User: What surface does this nanobody cover on its target, excinuclease ABC subunit C from Microbacterium?

Target: MPFTYILRCADGTFYAGSTRDLGRRIEQHEAGMGSAYTRRRLPVELAWSGEFERIDDAFAWEKRIQGWSHAKREAFILGGIDAVRGWSVRTRHSP

Starting nanobody: QVQLVESGGGLVQPGRSLRLSCAASGYDLSNGKTAWYRQAPGKQRELVASINFLGRTKYADSVKGRFTISRDNGKNTVYLQMNSLKPEDTAVYYCNVLLGKYWGQGTQVTVSS

A model of the two together, with the target as the first chain:
């Protein structure tokens, strides 16, 4: 099943990705074999995930999350989509 | 607001059991890793057990075979079942999430005759 996921990194930043195999992908990131970004910011751990029927939908959500500020990503991790509905601050602030 | 509340500590005799609870609000524990740490007087805080989003568990060598971590997603609560308690297990026990971003206030466990 396709997933969108968000990792919390050692420096407090968040990394968003998508995958067909969440368990294997998280293990890769934890081992420093996931990406250059996360390899430089170990340890990392899963902070949020969402399951989709289609990989295209998971990828679209990854790209949407990547456009968010740090504050918006954190709100989403804690409270889901409802916490970010109407998040107008994005247009006036940079993460 | 994320809150983690530990409970279930107490004073018990060696060889007895306790079950600790970490109840969360403001964060869904099934989304990530929850870990139990403990801190004895004059010592550094140490990892005791963790449970990740898949339900995979890890344990410190000193507690393997005696302690069991588990999660009840319906209650948004993580447990630490502590069997065959020893005086060396005496400590304040804490739970945390998100790589130490949120911690509970802790619950005291004292094992003494």
């Amino acid at each position: 099943m396709p997933f969108t996921y968000i990792l919390r990194c050692a420096d407090g930043t968040f990394y968003a990705g998508s995958t067909r195999d969440l368990g294997r992908r998280i293990e890769q990131h934890e081992a420093g074999m996931g990406s250059a970004y996360t390899r430089r910011r170990l340890p990392v751990e899963l902070a949020w995930s969402g399951e989709f029927e289609r990989i295209d939908d998971a990828f679209a959500w990854e790209k949407r999350i990547q456009g968010w500020s740090h504050a918006k990503r954190e709100a989403f991790i804690l409270g889901g989509i409802d916490a970010v509905r109407g998040w107008s601050v994005r247009t006036r602030h940079s993460p | 607001q994320v809150q983690l509340v530990e409970s279930g500590g107490g004073l018990v005799q060696p060889g007895r059991s306790l079950r600790l609870s970490c109840a969360a609000s403001g964060y869904d524990l099934s989304n990530g890793k929850t870990a139990w740490y403990r801190q004895a007087p004059g010592k550094q805080r140490e990892l005791v057990a963790s449970i990740n989003f898949l339900g995979r568990t890890k344990y410190a060598d000193s507690v393997k075979g005696r302690f069991t971590i588990s999660r009840d997603n319906g209650k948004n609560t993580v447990y630490l079942q502590m069997n065959s308690l020893k005086p060396e297990d005496t400590a304040v026990y804490y739970c945390n999430v998100l790589l130490g971003k949120y911690w509970g206030q802790g619950t005291q466990v004292t094992v003494s005759s």

Advisor: It covers a strand running through the target's E45, L46, A47 and W48, the nearby R8, and two helices, one bearing L22, I26 and E27, the other E74 and L78. Numbering is sequential along each chain, not by an antibody scheme. All structures and binding changes here are computed by a model, not measured. Each variant is compared with the parent, the best design so far.

User: What does Y102N do in the nanobody's CDR3?

Advisor: Predicted affinity is far lower. The parent's Y102 only grazes the target's E74 and L78, yet with a small polar asparagine there the model cannot place the nanobody reliably.

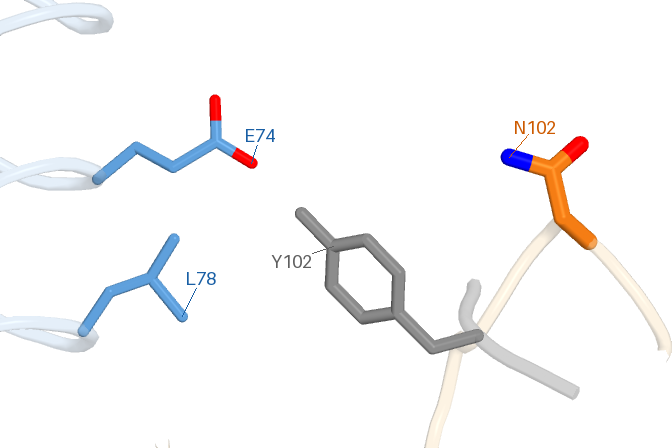
Y102N overlaid on the parent's pose by the target's E74 and L78, with the old side chain gray, the new one orange and target residues blue. The close-ups each come from a single predicted structure, whose polar contacts are dashed; the text counts only contacts that most of the models share.

User: And Y102M?

Advisor: It also lowers predicted affinity sharply, with no trustworthy pose. Methionine is hydrophobic but flexible, so a greasy side chain beside the target's L78 seems insufficient.

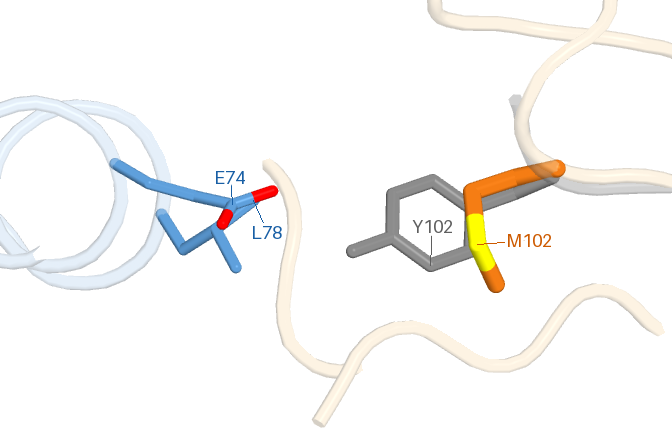
Y102M overlaid on the parent's pose near the target's E74 and L78.

User: What about keeping a ring, with Y102H?

Advisor: Predicted affinity again falls a long way, and the pose is uncertain. Tyrosine's larger ring may support the nanobody's own loop, since its faint target contacts hardly explain these losses.

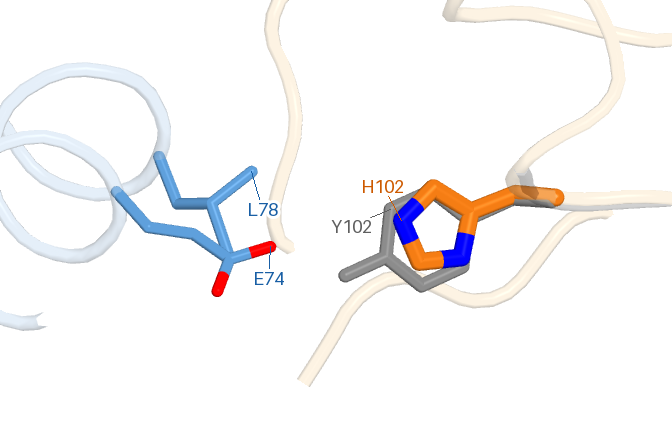
Y102H overlaid on the parent's pose beside the target's E74 and L78.

User: How does F53L fare in CDR2?

Advisor: Much lower predicted affinity results. The nanobody's F53 rests against the target's L22, G23, I26 and L46. Branched leucine may fit that hydrophobic patch less well than a flat ring, though no dependable pose shows this.

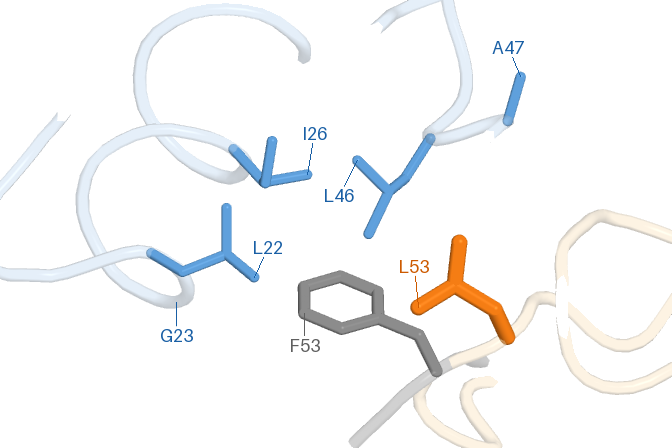
F53L with the target's L22, G23, I26, L46 and A47.

User: What happens with G26L in CDR1?

Advisor: Predicted affinity drops steeply, and the placement becomes doubtful. The nanobody's G26 merely brushes the target's L78, so the cause may lie in the loop, where glycine allows bends that other residues resist.

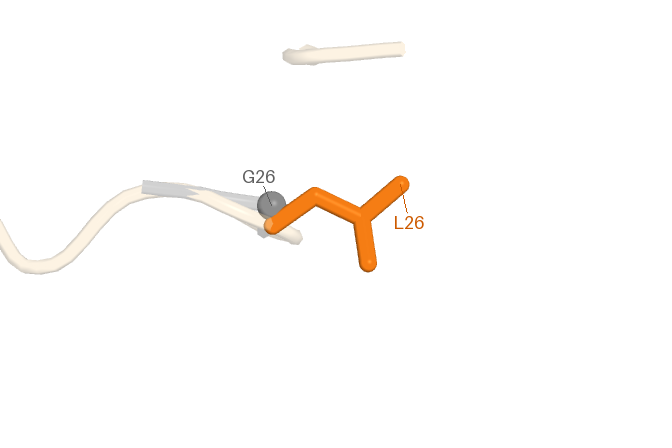
G26L overlaid on the parent's pose, with no target residue close enough to draw.

User: And G26F?

Advisor: Predicted affinity is lower, though less so than with leucine, and the pose is again unsettled. The larger residue costs less, so loop shape seems a likelier reason than bulk alone.

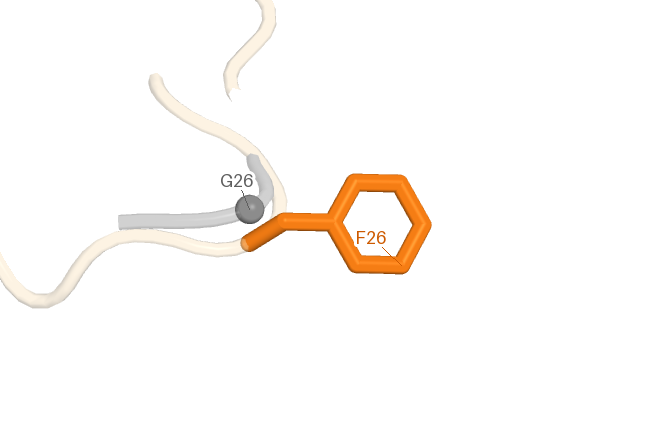
G26F, with no target residue near enough to show.

User: What about N31F, also in CDR1?

Advisor: The swap brings a large fall in predicted affinity. The nanobody's N31 lies against the target's W48. Phenylalanine could in principle stack on tryptophan, but no reliable pose emerges, perhaps for lack of room.

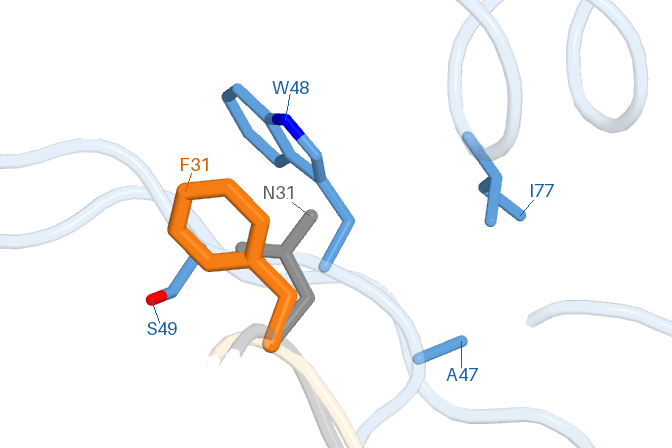
N31F overlaid on the parent's pose by the target's A47, W48, S49 and I77.

User: What does F53A do?

Advisor: Predicted affinity is higher, and this variant becomes the parent. Alanine gives up the ring's packing and only skims the target's L46 and S49. However, the nanobody's N31 and K33 gain backbone-to-backbone hydrogen bonds with the target's S49 and L46 respectively, and its L54 settles on the target's F3. Removing bulk probably lets CDR1 pair with the strand, which leucine may still have obstructed.

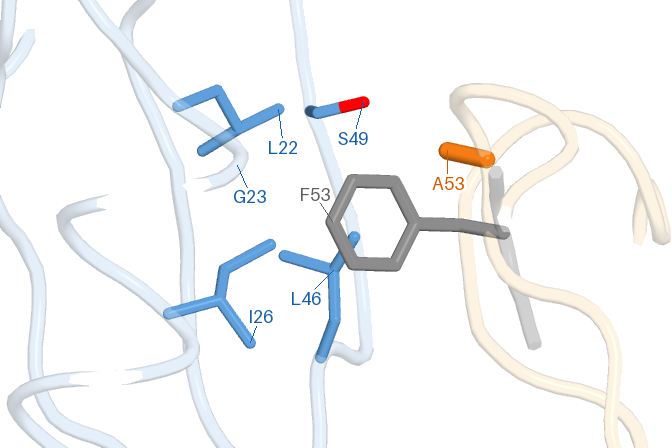
F53A with the target's L22, G23, I26, L46 and S49.

User: On that parent, what about N31T?

Advisor: Predicted affinity is far higher, so the new parent carries both F53A and N31T. Threonine keeps the packing on the target's W48 and the backbone pairing with S49, and adds another hydrogen bond to S49. Its compact, branched side chain tends to favor extended backbones, which may suit this strand edge.

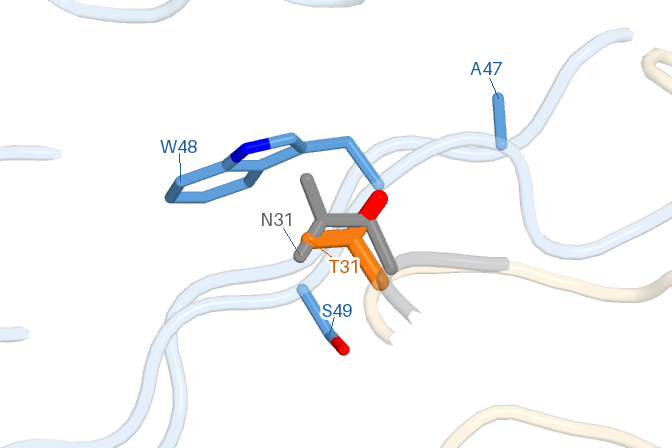
N31T with the target's A47, W48 and S49.

User: How does L98P do in CDR3?

Advisor: It has much lower predicted affinity and no credible pose. The nanobody's L98 makes backbone hydrogen bonds with the target's R8 and E45 and leans on A47. Proline lacks an amide hydrogen and constrains the chain, probably disrupting that arrangement.

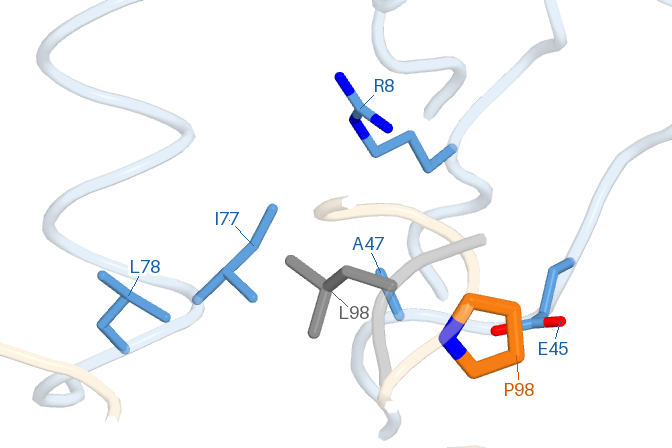
L98P overlaid on the parent's pose by the target's R8, E45, A47, I77 and L78.

User: And R56Y in CDR2?

Advisor: Predicted affinity is essentially unchanged, and the parent keeps its arginine. The salt bridge to the target's E27 disappears, while tyrosine just grazes G23. That charge pair apparently adds little, perhaps because water competes for it.

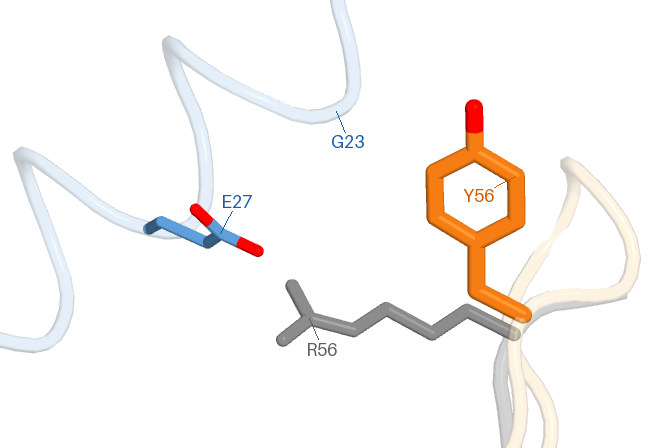
R56Y with the target's G23 and E27.

User: What does T31S do?

Advisor: Predicted affinity is far lower. Serine retains the contact with the target's W48 and both hydrogen bonds to S49, and the nanobody's L98 even gains packing on the target's I77. The contacts don't explain the loss, though threonine's methyl may steady the loop.

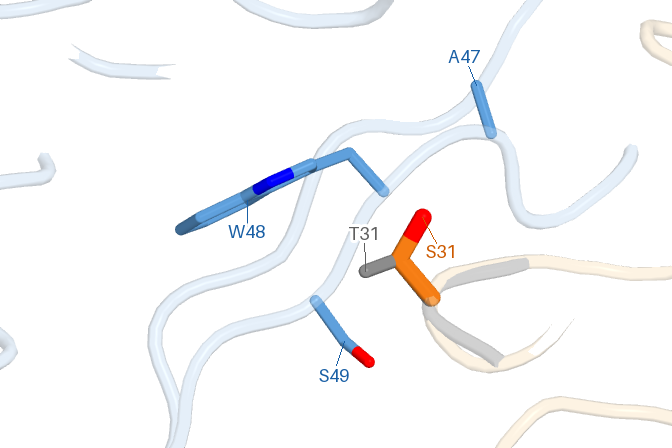
T31S with the target's A47, W48 and S49.

User: What about G32F next door?

Advisor: Predicted affinity plunges, leaving no dependable pose. The nanobody's G32 sits lightly against the target's L46, A47 and W48, between two residues that pair with the strand. A ring there probably forces the backbones apart.

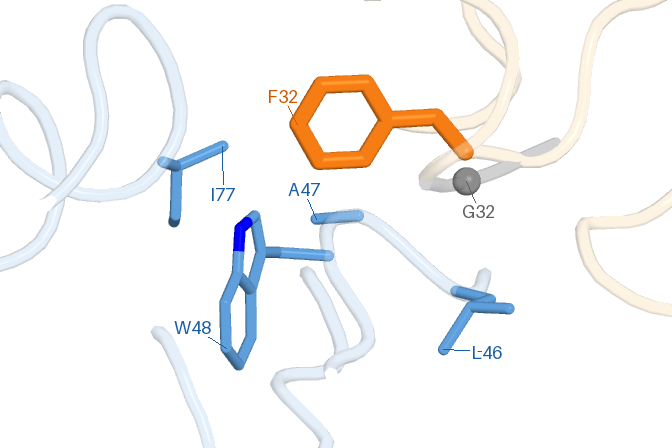
G32F overlaid on the parent's pose by the target's L46, A47, W48 and I77.

User: And T31G?

Advisor: This variant has lower predicted affinity. Both hydrogen bonds to the target's S49 survive, but the packing on W48 goes. That may contribute, yet serine keeps the packing and fares worse, so it cannot be the whole explanation for threonine's advantage.

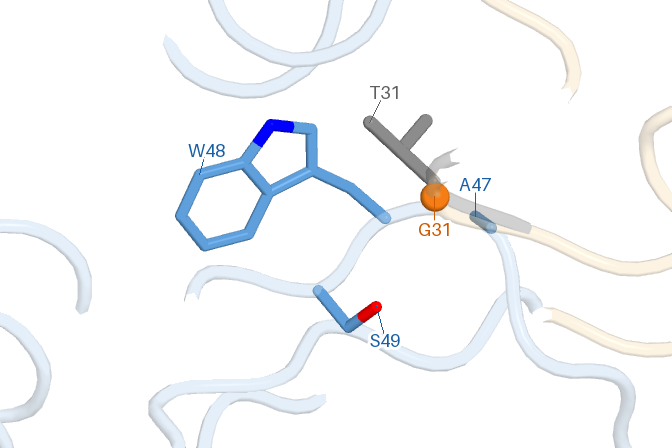
T31G with the target's A47, W48 and S49.

User: What does Y102N do on the current parent?

Advisor: Predicted affinity is far lower here too. The nanobody's Y102 now packs on the target's L78, whereas asparagine makes no lasting contact and the pose shifts. The nanobody's Y27 trades its hydrogen bond to the target's A47 backbone for one to I77 and stops packing on I77, while its T31 loses a bond to S49. Its L54 gains contact with the target's G23 and I26, evidently without compensating. Tyrosine seems to help hold the whole binder in register.

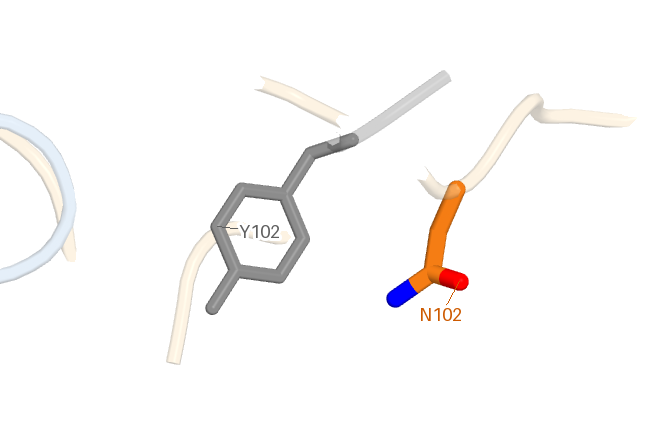
Y102N with the parent overlaid on the new pose, and no target residue close enough to draw.

User: How about A53I?

Advisor: A large drop in predicted affinity follows, with an uncertain pose. Alanine only just reaches the target's L46 and S49, and isoleucine may crowd the strand pairing. Both branched replacements do poorly here, even though the starting phenylalanine is accommodated, so shape probably matters alongside size.

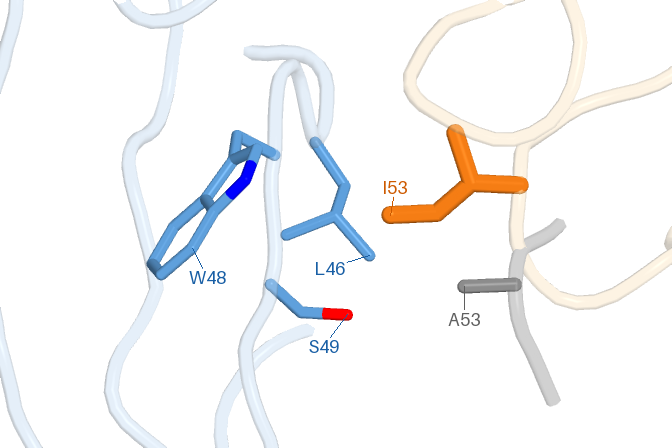
A53I with the target's L46, W48 and S49.

User: And T31E?

Advisor: Predicted affinity is much lower, and the model finds no convincing placement. Glutamate would put a long, charged side chain where threonine fits against the target's W48 and S49, plausibly a poor match for such close quarters.

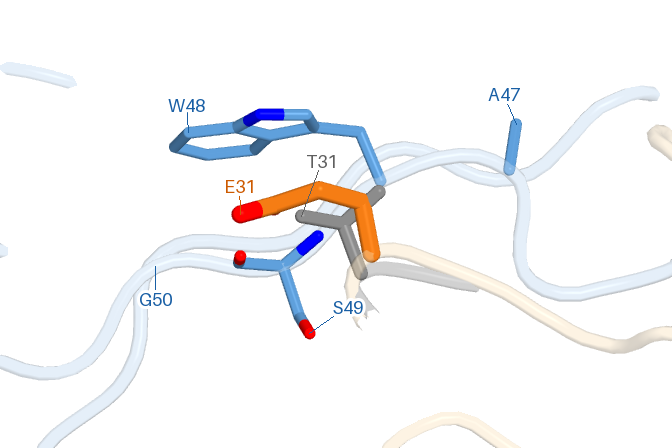
T31E overlaid on the parent's pose by the target's A47, W48, S49 and G50.

User: What does K101L do in CDR3?

Advisor: It lowers predicted affinity. The nanobody's K101 packs on the target's R8, despite their like charges, and forms a salt bridge with E74. Leucine keeps the packing and removes the repulsion, and the nanobody's L98 gains contact with the target's I77, but the salt bridge is lost. That bridge appears to outweigh those gains.

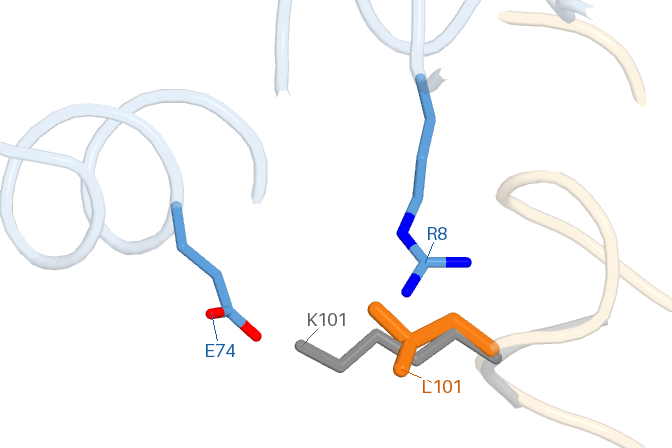
K101L with the target's R8 and E74.

User: Which design comes out best overall?

Advisor: The one carrying F53A and N31T, with a confidently modelled interface and far higher predicted affinity than the start.

Its sequence: QVQLVESGGGLVQPGRSLRLSCAASGYDLSTGKTAWYRQAPGKQRELVASINALGRTKYADSVKGRFTISRDNGKNTVYLQMNSLKPEDTAVYYCNVLLGKYWGQGTQVTVSS

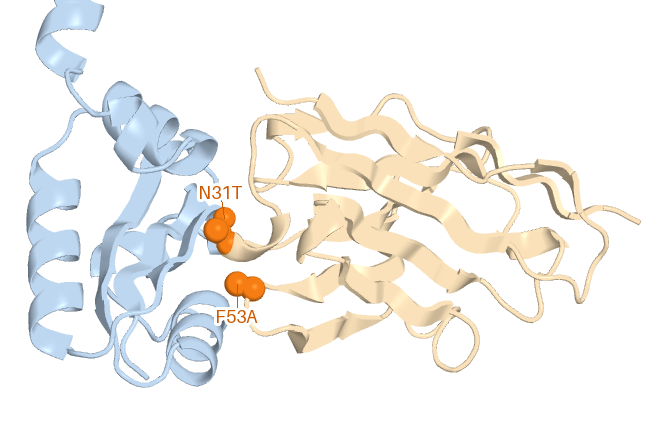
The final complex, with the target pale blue, the nanobody pale orange and the side chains that differ from the start as orange spheres.

User: So what does this target want from a binder?

Advisor: The predictions favor backbone pairing along the target's strand from E45 to S49, supplied by the nanobody's T31, K33, L98 and L99, with its Y27 also bonding to the target's A47. In the binder, they favor threonine at 31 against the target's W48, glycine at 32, and a small alanine at 53, with L54 covering the target's F3 and L22.

On the other flank, the nanobody's V2, Y27 and Y102 cover the target's L78, and tyrosine is preferred at 102. A positive charge at 101 suits the target's E74, whereas the binder's R56 bridge to E27 appears dispensable. Its K58 also pairs with the target's E30, but is untested.

The predictions disfavor bulky replacements for the binder's glycines at 26 and 32, leucine or isoleucine at 53, proline at 98, and trading T31 away, even for something as similar as serine.